# Reading an antibody interface with a cupin protein

The target is a cupin domain-containing protein from Actinomycetota, and the binder is an antibody Fv. All structures and binding effects here are computed, and none has been tested experimentally.

Target sequence: MRAWHLHEIEMPHGTRSPVVLDSEDSRAVLIGLDPGQELGEHQVRERAWVIVVDGEIEVDSTEGSVAAPTGTLLEFDPTERRTVRSPNGARLLILFAPWPGPGHYPG

Starting design: VH: QITLKESGPTLVKPTQTLTLTCTFSGFSLNEVFTVVSWIRQPPGKALEWLASISWDDEKYNNPSLKSRLTVTKDTSKNQVVLTMTNMDPVDTATYYCARSNGYEGGDSLFSVWGQGTLVTVSS VL: DIQMTQSPSSLSTSVGDRVTITCRASQGISYDLAWYQQKPGKAPKLLIYAADRLKSGVASRFSGSGSGTDFTFTISSLQPEDVATYFCQQYNDAPATFGQGTKLEIK

The two are predicted to dock like this:
């Protein structure tokens, strides 16, 4: 059993630098966003969940827009395009499963 | 602005190992969803993807060449290195490095390319 | 591996003409199709992704359509600077694979 105290992990700052917590059958990544930073419109092959650990985000996707305070869990379908904005800063846990998804790596 | 540049030898003898370096600026390979890839183009032929390395340190190679390819990164220097063993005249091609980002649809969408370097393999 | 077949292999037409190039995938790739322009002695330039999305800064005369296995690239009114080879590329399933290209010339 491994445990992380997500609020206590020291985050590099600047350009959305991630901390990879786990990457076996799934992937767990912690991201710190400074005020005004964003993940521009993007998609990933895997199903993804975003948990707002601290702060708040605003999310646009093809299915709509949502404001997401601390404690919000978001789920994205594979290849769903989304933009994540962080007007006041945020700490996010991102989970991908399965990792890697079908077709991510050759063979 | 994002730029990439390939550097390394332009002439290699058969059986030798090729080492190419991609030096880039305007982004860091630490940025979420960023991928740098190597693609080659034999003269007059289609492009062929070779290998990729991602922001989360995942590496993957084209299965047709898997045992011959090694890709590594030095994020502090903004560099990615391709090593290709046992070169043969059929490996003569222009070698490119390219950046992908998830912002425009995924890790195999090559949004910005280097100018390429021609590598000739001959006796 | 997914094979990409382009048609025609070459095309010669006049300035102002509508140009159509097709690309067929050997299996379904959803919308995961890109089009590149490659001028002689230059690296490919991404024009279109997700079958029909125009990359920022690309002229509006370029367009794409299709899904599944059959895709079309169109130049609505050919300009002199459009002389190049055009390639499709799938990114649905690794390894990424490219079409053989269509060489476009002006009469």
């Amino acid at each position: 059993m491994r445990a992380w105290h997500l609020h206590e992990i020291e985050m590099p700052h600047g350009t959305r630098s991630p901390v990879v917590l786990d990457s076996e059958d799934s992937r767990a990544v912690l991201i710190g966003l400074d005020p005004g930073q964003e993940l521009g419109e993007h998609q990933v092959r895997e199903r993804a969940w975003v948990i707002v650990v601290d702060g708040e985000i605003e999310v646009d996707s093809t299915e709509g827009s949502v404001a997401a305070p601390t404690g919000t869990l978001l789920e994205f379908d594979p290849t769903e395009r989304r933009t994540v904005r962080s007007p006041n800063g945020a700490r996010l846990l991102i989970l991908f499963a399965p990792w890697p998804g079908p077709g991510h790596y050759p063979g | 602005q994002i730029t990439l540049k390939e550097s390394g030898p332009t002439l290699v003898k058969p059986t030798q190992t090729l080492t190419l370096t991609c030096t880039f600026s305007g982004f860091s390979l630490n940025e979420v969803f960023t991928v740098v890839s190597w693609i080659r183009q034999p003269p007059g032929k289609a492009l062929e993807w070779l290998a990729s390395i991602s922001w989360d340190d995942e590496k993957y190679n084209n299965p047709s060449l898997k045992s011959r390819l090694t890709v590594t990164k030095d994020t502090s220097k903004n560099q990615v290195v391709l090593t290709m063993t046992n070169m043969d005249p059929v490996d003569t091609a222009t070698y490119y490095c390219a950046r992908s980002n998830g912002y425009e649809g995924g890790d195999s969408l090559f949004s910005v390319w280097g100018q390429g370097t021609l590598v000739t393999v001959s006796s | 591996d997914i094979q990409m077949t382009q048609s025609p292999s070459s095309l010669s037409t006049s300035v102002g003409d509508r140009v159509t190039i097709t690309c067929r995938a050997s299996q379904g790739i959803s919308y995961d199709l890109a089009w590149y322009q490659q001028k002689p002695g230059k690296a490919p330039k991404l024009l279109i992704y997700a079958a029909d999305r125009l990359k920022s800064g690309v002229a509006s005369r370029f367009s794409g359509s299709g899904s599944g296995t059959d895709f079309t690239f169109t130049i609505s009114s050919l300009q002199p600077e459009d002389v190049a080879t055009y390639f499709c590329q799938q990114y649905n399933d690794a390894p990424a694979t490219f079409g053989q290209g269509t060489k476009l010339e002006i009469k």

Binder residues are marked VH or VL, and unmarked residues belong to the target. Numbering runs sequentially along each chain.

At the start, VH Val32, VH Phe33 and VH Trp55 cover a hydrophobic surface including Pro18, Val29, Ile31 and Phe96. VH Asp56 and VH Glu58 pair with Arg27, while VH Tyr60 and VL Ala94 rest against Tyr105 and Pro106.

## Step 1: VH S28D + VH E104A

Problem: Does this variant enhance predicted binding?

Solution: Yes, greatly. In CDR-H1, VH Ser28 has no stable partner, whereas the aspartate lies against the oppositely charged Arg16. In CDR-H3, alanine removes a glancing contact with Glu41, possibly easing repulsion. The pose shifts, adding hydrogen bonds to Thr15 and His104 and losing one to Gly103. Neither edit can be credited alone, and both carry forward as the current lead.

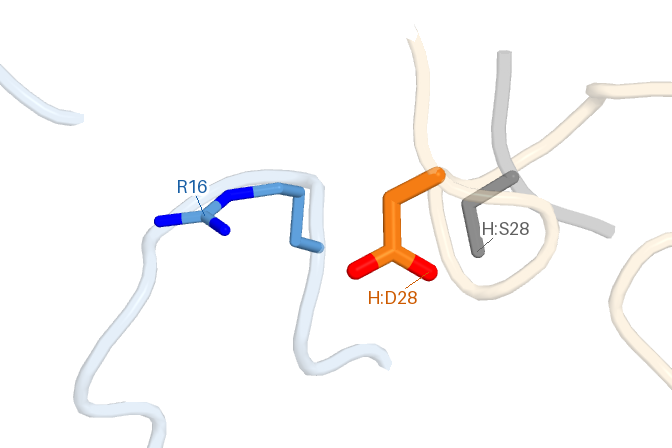
VH S28D beside Arg16, with the old side chain gray, the new one orange and target residues blue. Dashes in these pictures mark polar contacts in a single prediction; the text counts only contacts that most of the models share.

## Step 2: VH F33R + VL A50Y

Problem: Assume these edits are introduced. Is binding predicted to drop?

Solution: Yes, sharply, and no reliable pose emerges. In the current lead, VH Phe33 nestles among Ile31, His42, Ile94 and Phe96, a largely nonpolar setting that probably suits arginine poorly. VL Ala50 only grazes Arg81, though a bulky tyrosine could also contribute.

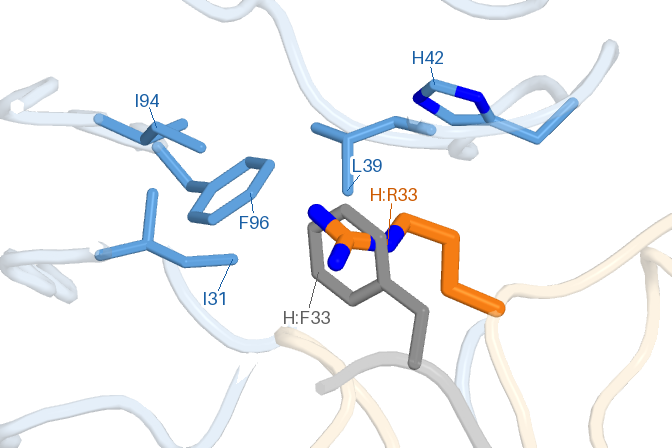
VH F33R among Ile31, Leu39, His42, Ile94 and Phe96.

## Step 3: VH N30Q + VH F33S

Problem: If we swap these in, does the modelled binder hold on differently?

Solution: Yes, it loses much of its predicted hold, and its placement becomes uncertain. VH Asn30 merely brushes Thr15, Arg16 and Pro18. The likelier cause is losing the VH Phe33 ring, whose space a small, polar serine cannot fill.

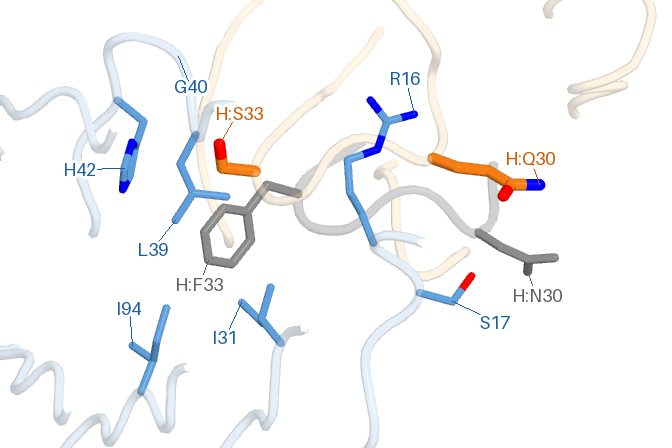
VH N30Q + VH F33S near Arg16, Ile31, His42 and Ile94.

## Step 4: VH D28Q + VH D56Q

Problem: Relative to the current lead, is this variant predicted to bind tighter or looser?

Solution: Much looser, with no dependable pose. VH Asp28 sits against Arg16, and VH Asp56 in CDR-H2 forms a salt bridge with Arg27. Glutamine is polar but neutral, so attraction to both arginines presumably fades.

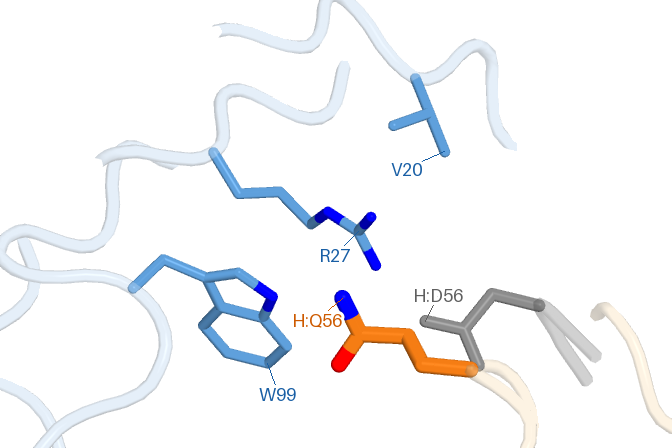
VH D56Q with Val20, Arg27 and Trp99.

## Step 5: VL D32I + VL D93N

Problem: Do these edits improve computed binding?

Solution: No, they reduce it greatly. VL Asp32 skims Gln43, and isoleucine adds only a faint touch on Thr79. In CDR-L3, VL Asp93 has a salt bridge with Arg45, while asparagine finds no lasting partner. That lost charge pair may explain the drop, although two acids disappear together.

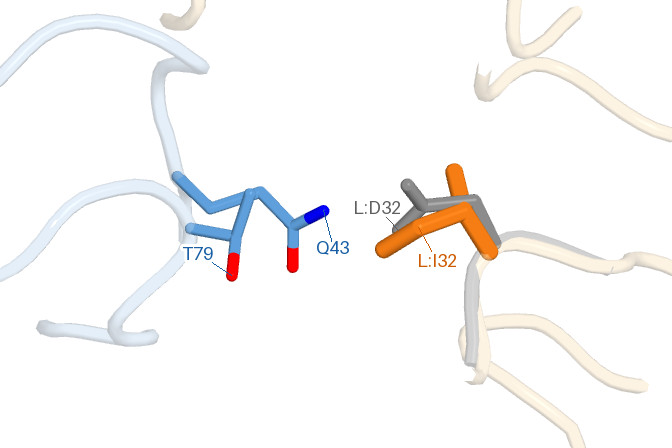
VL D32I near Gln43 and Thr79, with the old binder laid onto the new pose.

## Step 6: VH W55M + VL A94V

Problem: Suppose we make this pair. Is binding expected to fall?

Solution: Yes, steeply, and the pose is unresolved. VH Trp55 spreads across Pro18, Val20 and Val29, coverage that a slender, flexible methionine probably cannot match. VL Ala94 lies against Pro106, where a branched valine may be crowded.

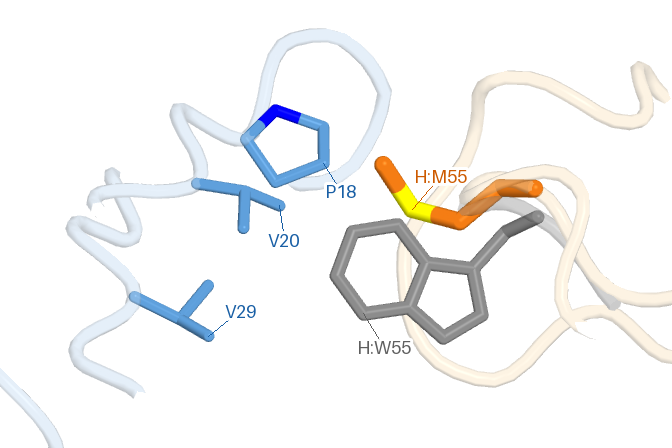
VH W55M laid onto the earlier pose, beside Pro18, Val20 and Val29.

## Step 7: VH Y103R + VL D93F

Problem: With these swaps, does the predicted grip change?

Solution: Yes, it weakens greatly, leaving no trustworthy pose. In the current lead, VH Tyr103 hydrogen-bonds to Arg27 and fits against Val44, Phe96 and Trp99. Arginine would bring positive charge to a hydrophobic patch beside another arginine. VL D93F also removes the acid paired with Arg45.

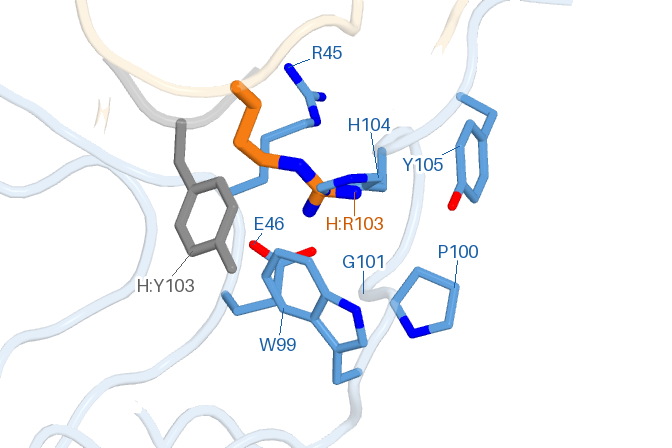
VH Y103R laid onto the earlier pose, near Arg45, Glu46, Trp99 and His104.

## Step 8: VH E31Y + VH Y60F

Problem: Is this a tighter or looser predicted binder than the current lead?

Solution: Far looser, without a settled pose. VH Glu31 hydrogen-bonds to Thr15 and lies along Arg16, where tyrosine would lack the complementary charge. Phenylalanine keeps the ring of VH Tyr60 but drops the hydroxyl that likely bonds to His104. Either loss could matter.

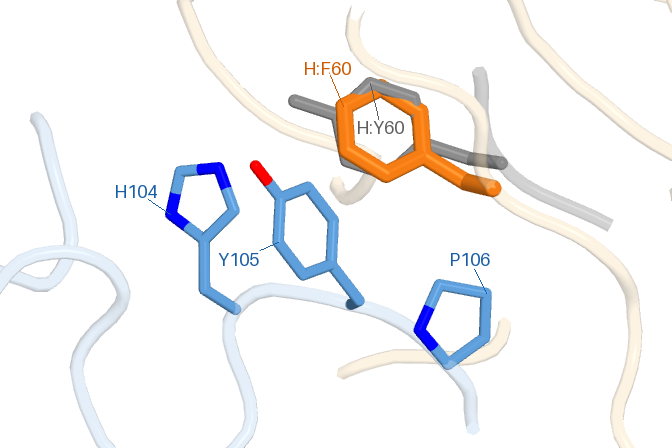
VH Y60F beside His104, Tyr105 and Pro106.

## Step 9: VH E58L + VL A94Y

Problem: Does this pair strengthen modelled binding?

Solution: No, it weakens it severely, and the binder cannot be placed reliably. Leucine can reproduce neither the salt bridge from VH Glu58 to Arg27 nor its hydrogen bond to Tyr105. Tyrosine may also be too large where VL Ala94 meets Pro106.

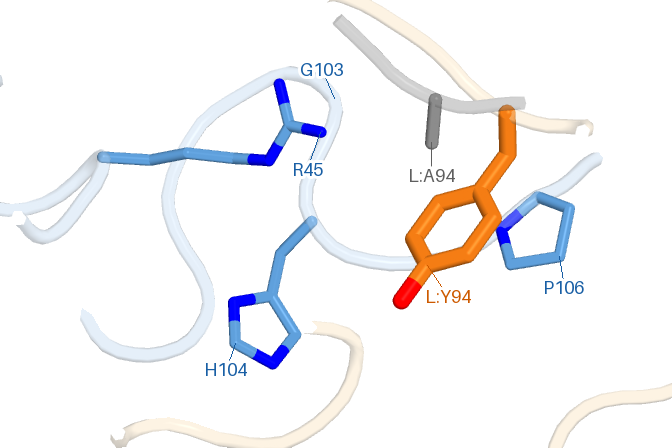
VL A94Y with Arg45, Gly103, His104 and Pro106.

## Step 10: VH D56E + VH Y103P

Problem: Assume both edits go in. Does predicted affinity decline?

Solution: Yes, substantially, and no clear pose results. Glutamate retains the charge of VH Asp56, though its extra length could misalign the bridge to Arg27. Proline seems more disruptive, removing the ring and hydroxyl of VH Tyr103 while constraining CDR-H3.

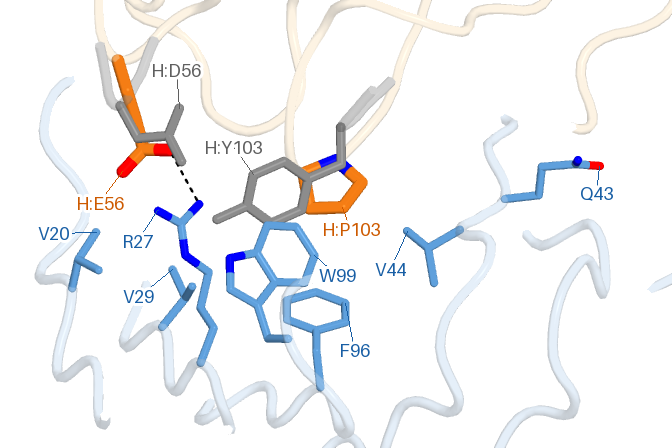
VH D56E + VH Y103P around Arg27, Val44, Phe96 and Trp99.

## Step 11: VH E58Y + VH Y103K

Problem: If we substitute these, is the hold expected to differ?

Solution: Yes, it is predicted to be far weaker, with the pose in doubt. Both original residues engage Arg27. Removing the acid while adding a positive lysine plausibly makes that neighborhood repulsive, and it also sacrifices aromatic packing against Phe96 and Trp99.

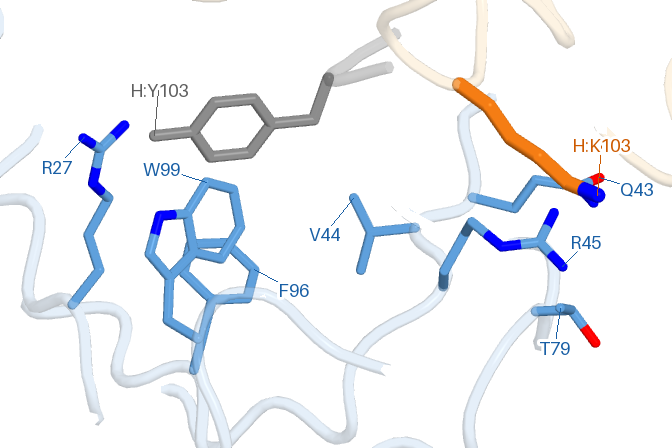
VH Y103K laid onto the earlier pose, near Arg27, Val44, Phe96 and Trp99.

## Step 12: VL Y31S + VL R53N

Problem: Against the current lead, is computed binding tighter or looser?

Solution: Neither, as predicted affinity is about level. VL Tyr31 has no persistent contact, nor does serine. VL R53N gives up a salt bridge to Glu41, suggesting that this pair is dispensable or its loss is offset. The edits are not kept.

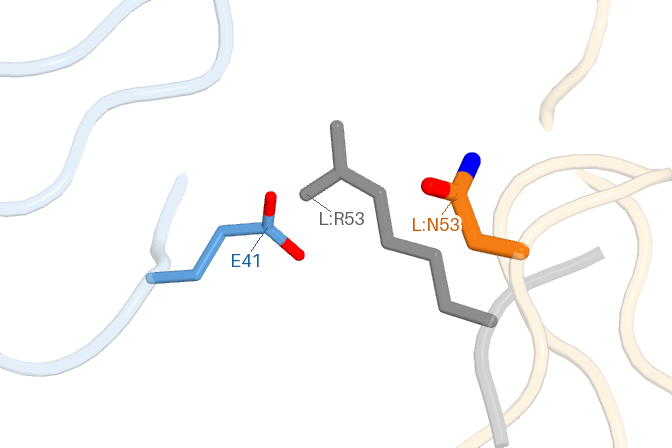
VL R53N beside Glu41.

## Step 13: VH E31V + VL Y91H

Problem: Does this combination enhance predicted binding?

Solution: No, it cuts it heavily. Valine still touches Arg16 but loses the contacts VH Glu31 makes with Thr15, and VH Asp28 no longer rests on Arg16. VL Tyr91 grazes Gln43, and histidine grazes both Gln43 and Arg81. The loosened CDR-H1 contacts seem the likelier cause.

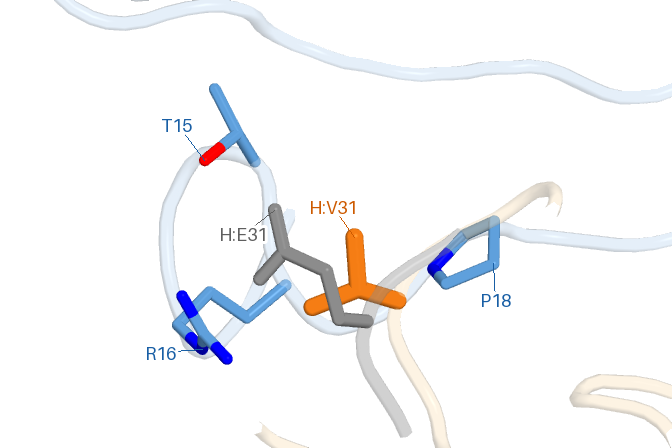
VH E31V with Thr15, Arg16 and Pro18.

## Step 14: VH G102L + VH Y103P

Problem: Suppose these neighbors change together. Is binding predicted to drop?

Solution: Yes, by a wide margin, with no convincing pose. VH Gly102 has no regular partner, but its flexibility may help shape CDR-H3. Proline again strips away the packing and Arg27 hydrogen bond of VH Tyr103, so leucine's own effect is unknown.

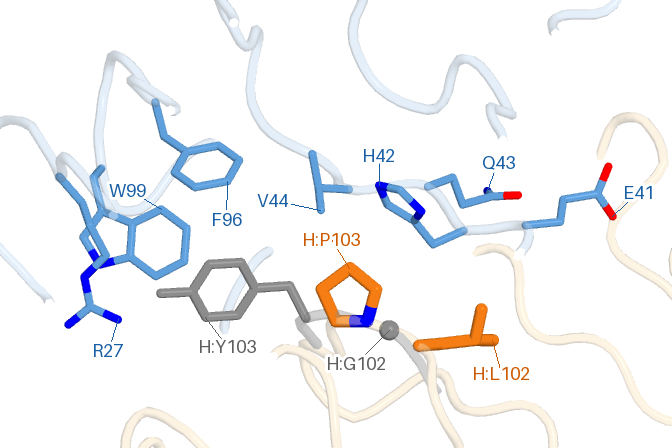
VH G102L + VH Y103P laid onto the earlier pose, near Arg27, Gln43, Val44 and Phe96.

## Step 15: VH V32P + VH Y103P

Problem: With two prolines swapped in, does the modelled hold change?

Solution: Yes, much of it goes, and the pose is unreliable. VH Val32 contacts Pro18 and Ile31 and shares a backbone hydrogen bond with Thr15. Proline lacks a backbone NH and could disrupt that pairing, although VH Y103P alone might explain the result.

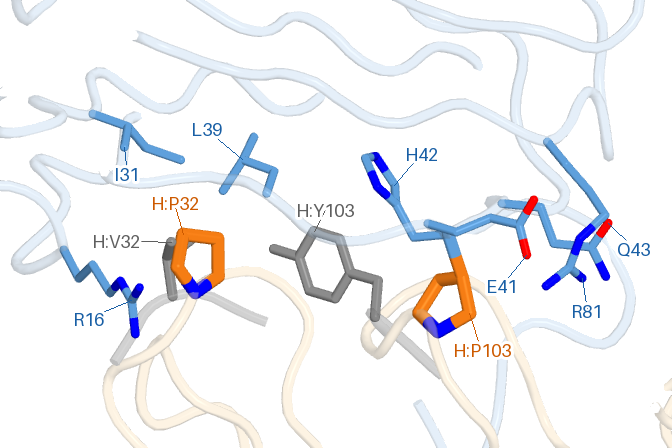
VH V32P + VH Y103P with Arg16, Ile31, His42 and Gln43.

## Step 16: VH A104Y + VL Y31D

Problem: Relative to the current lead, is this variant predicted to be tighter or looser?

Solution: Tighter. Neither old residue has a stable target contact. VH Tyr104 now takes over the site at Val44, Phe96 and Trp99, hydrogen-bonding to Arg27 and pairing backbones with Gln43. VH Tyr103 now lies against Arg45, and both it and VH Gly102 hydrogen-bond to Gln43. VL Asp31 adds a salt bridge to Arg81. Broader CDR-H3 contact and charge pairing may both help, and both edits are kept.

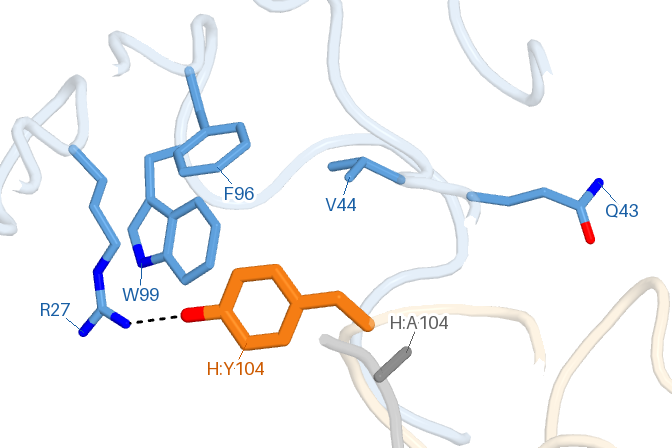
VH A104Y among Arg27, Gln43, Val44, Phe96 and Trp99.

## What this target wants

The best design combines VH S28D + VH E104Y + VL Y31D relative to the start. It has a confidently modelled interface and is predicted to bind far better than the starting design.

Final design: VH: QITLKESGPTLVKPTQTLTLTCTFSGFDLNEVFTVVSWIRQPPGKALEWLASISWDDEKYNNPSLKSRLTVTKDTSKNQVVLTMTNMDPVDTATYYCARSNGYYGGDSLFSVWGQGTLVTVSS VL: DIQMTQSPSSLSTSVGDRVTITCRASQGISDDLAWYQQKPGKAPKLLIYAADRLKSGVASRFSGSGSGTDFTFTISSLQPEDVATYFCQQYNDAPATFGQGTKLEIK

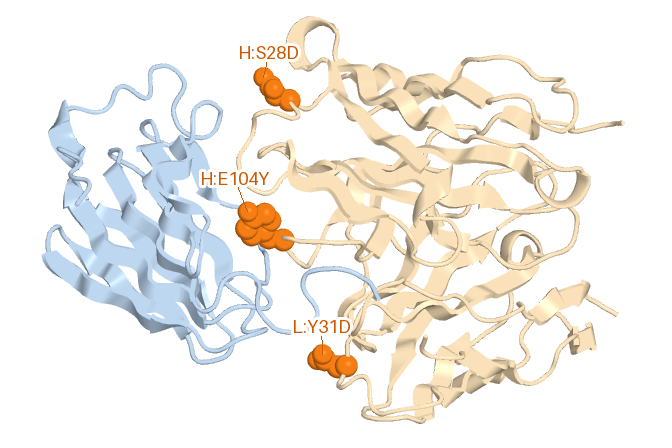
The final complex, with the target pale blue, the binder pale orange and side chains that differ from the start as orange spheres.

The predictions favor hydrophobic and aromatic side chains over the target's nonpolar surface: VH Val32 at Ile31, VH Phe33 at Phe96, and VH Trp55 across Pro18, Val20 and Val29. Tyrosines at VH 60, 103 and 104 combine packing with hydrogen bonds, and a small VL Ala94 fits beside Pro106.

They also favor acids facing the target's arginines: VH Asp28 and VH Glu31 at Arg16, VH Asp56 and VH Glu58 at Arg27, and VL Asp31 and VL Asp32 at Arg81. VL Asp93 looks worth keeping, though its Arg45 bridge is not evident in the final model, while VL Arg53 appears more tolerant of change.

Because the edits come in pairs, these individual preferences remain inferences. Taken together, the predictions argue against neutralizing those acids, replacing the central rings with small or charged residues, enlarging VL Ala94, or putting proline at VH 103.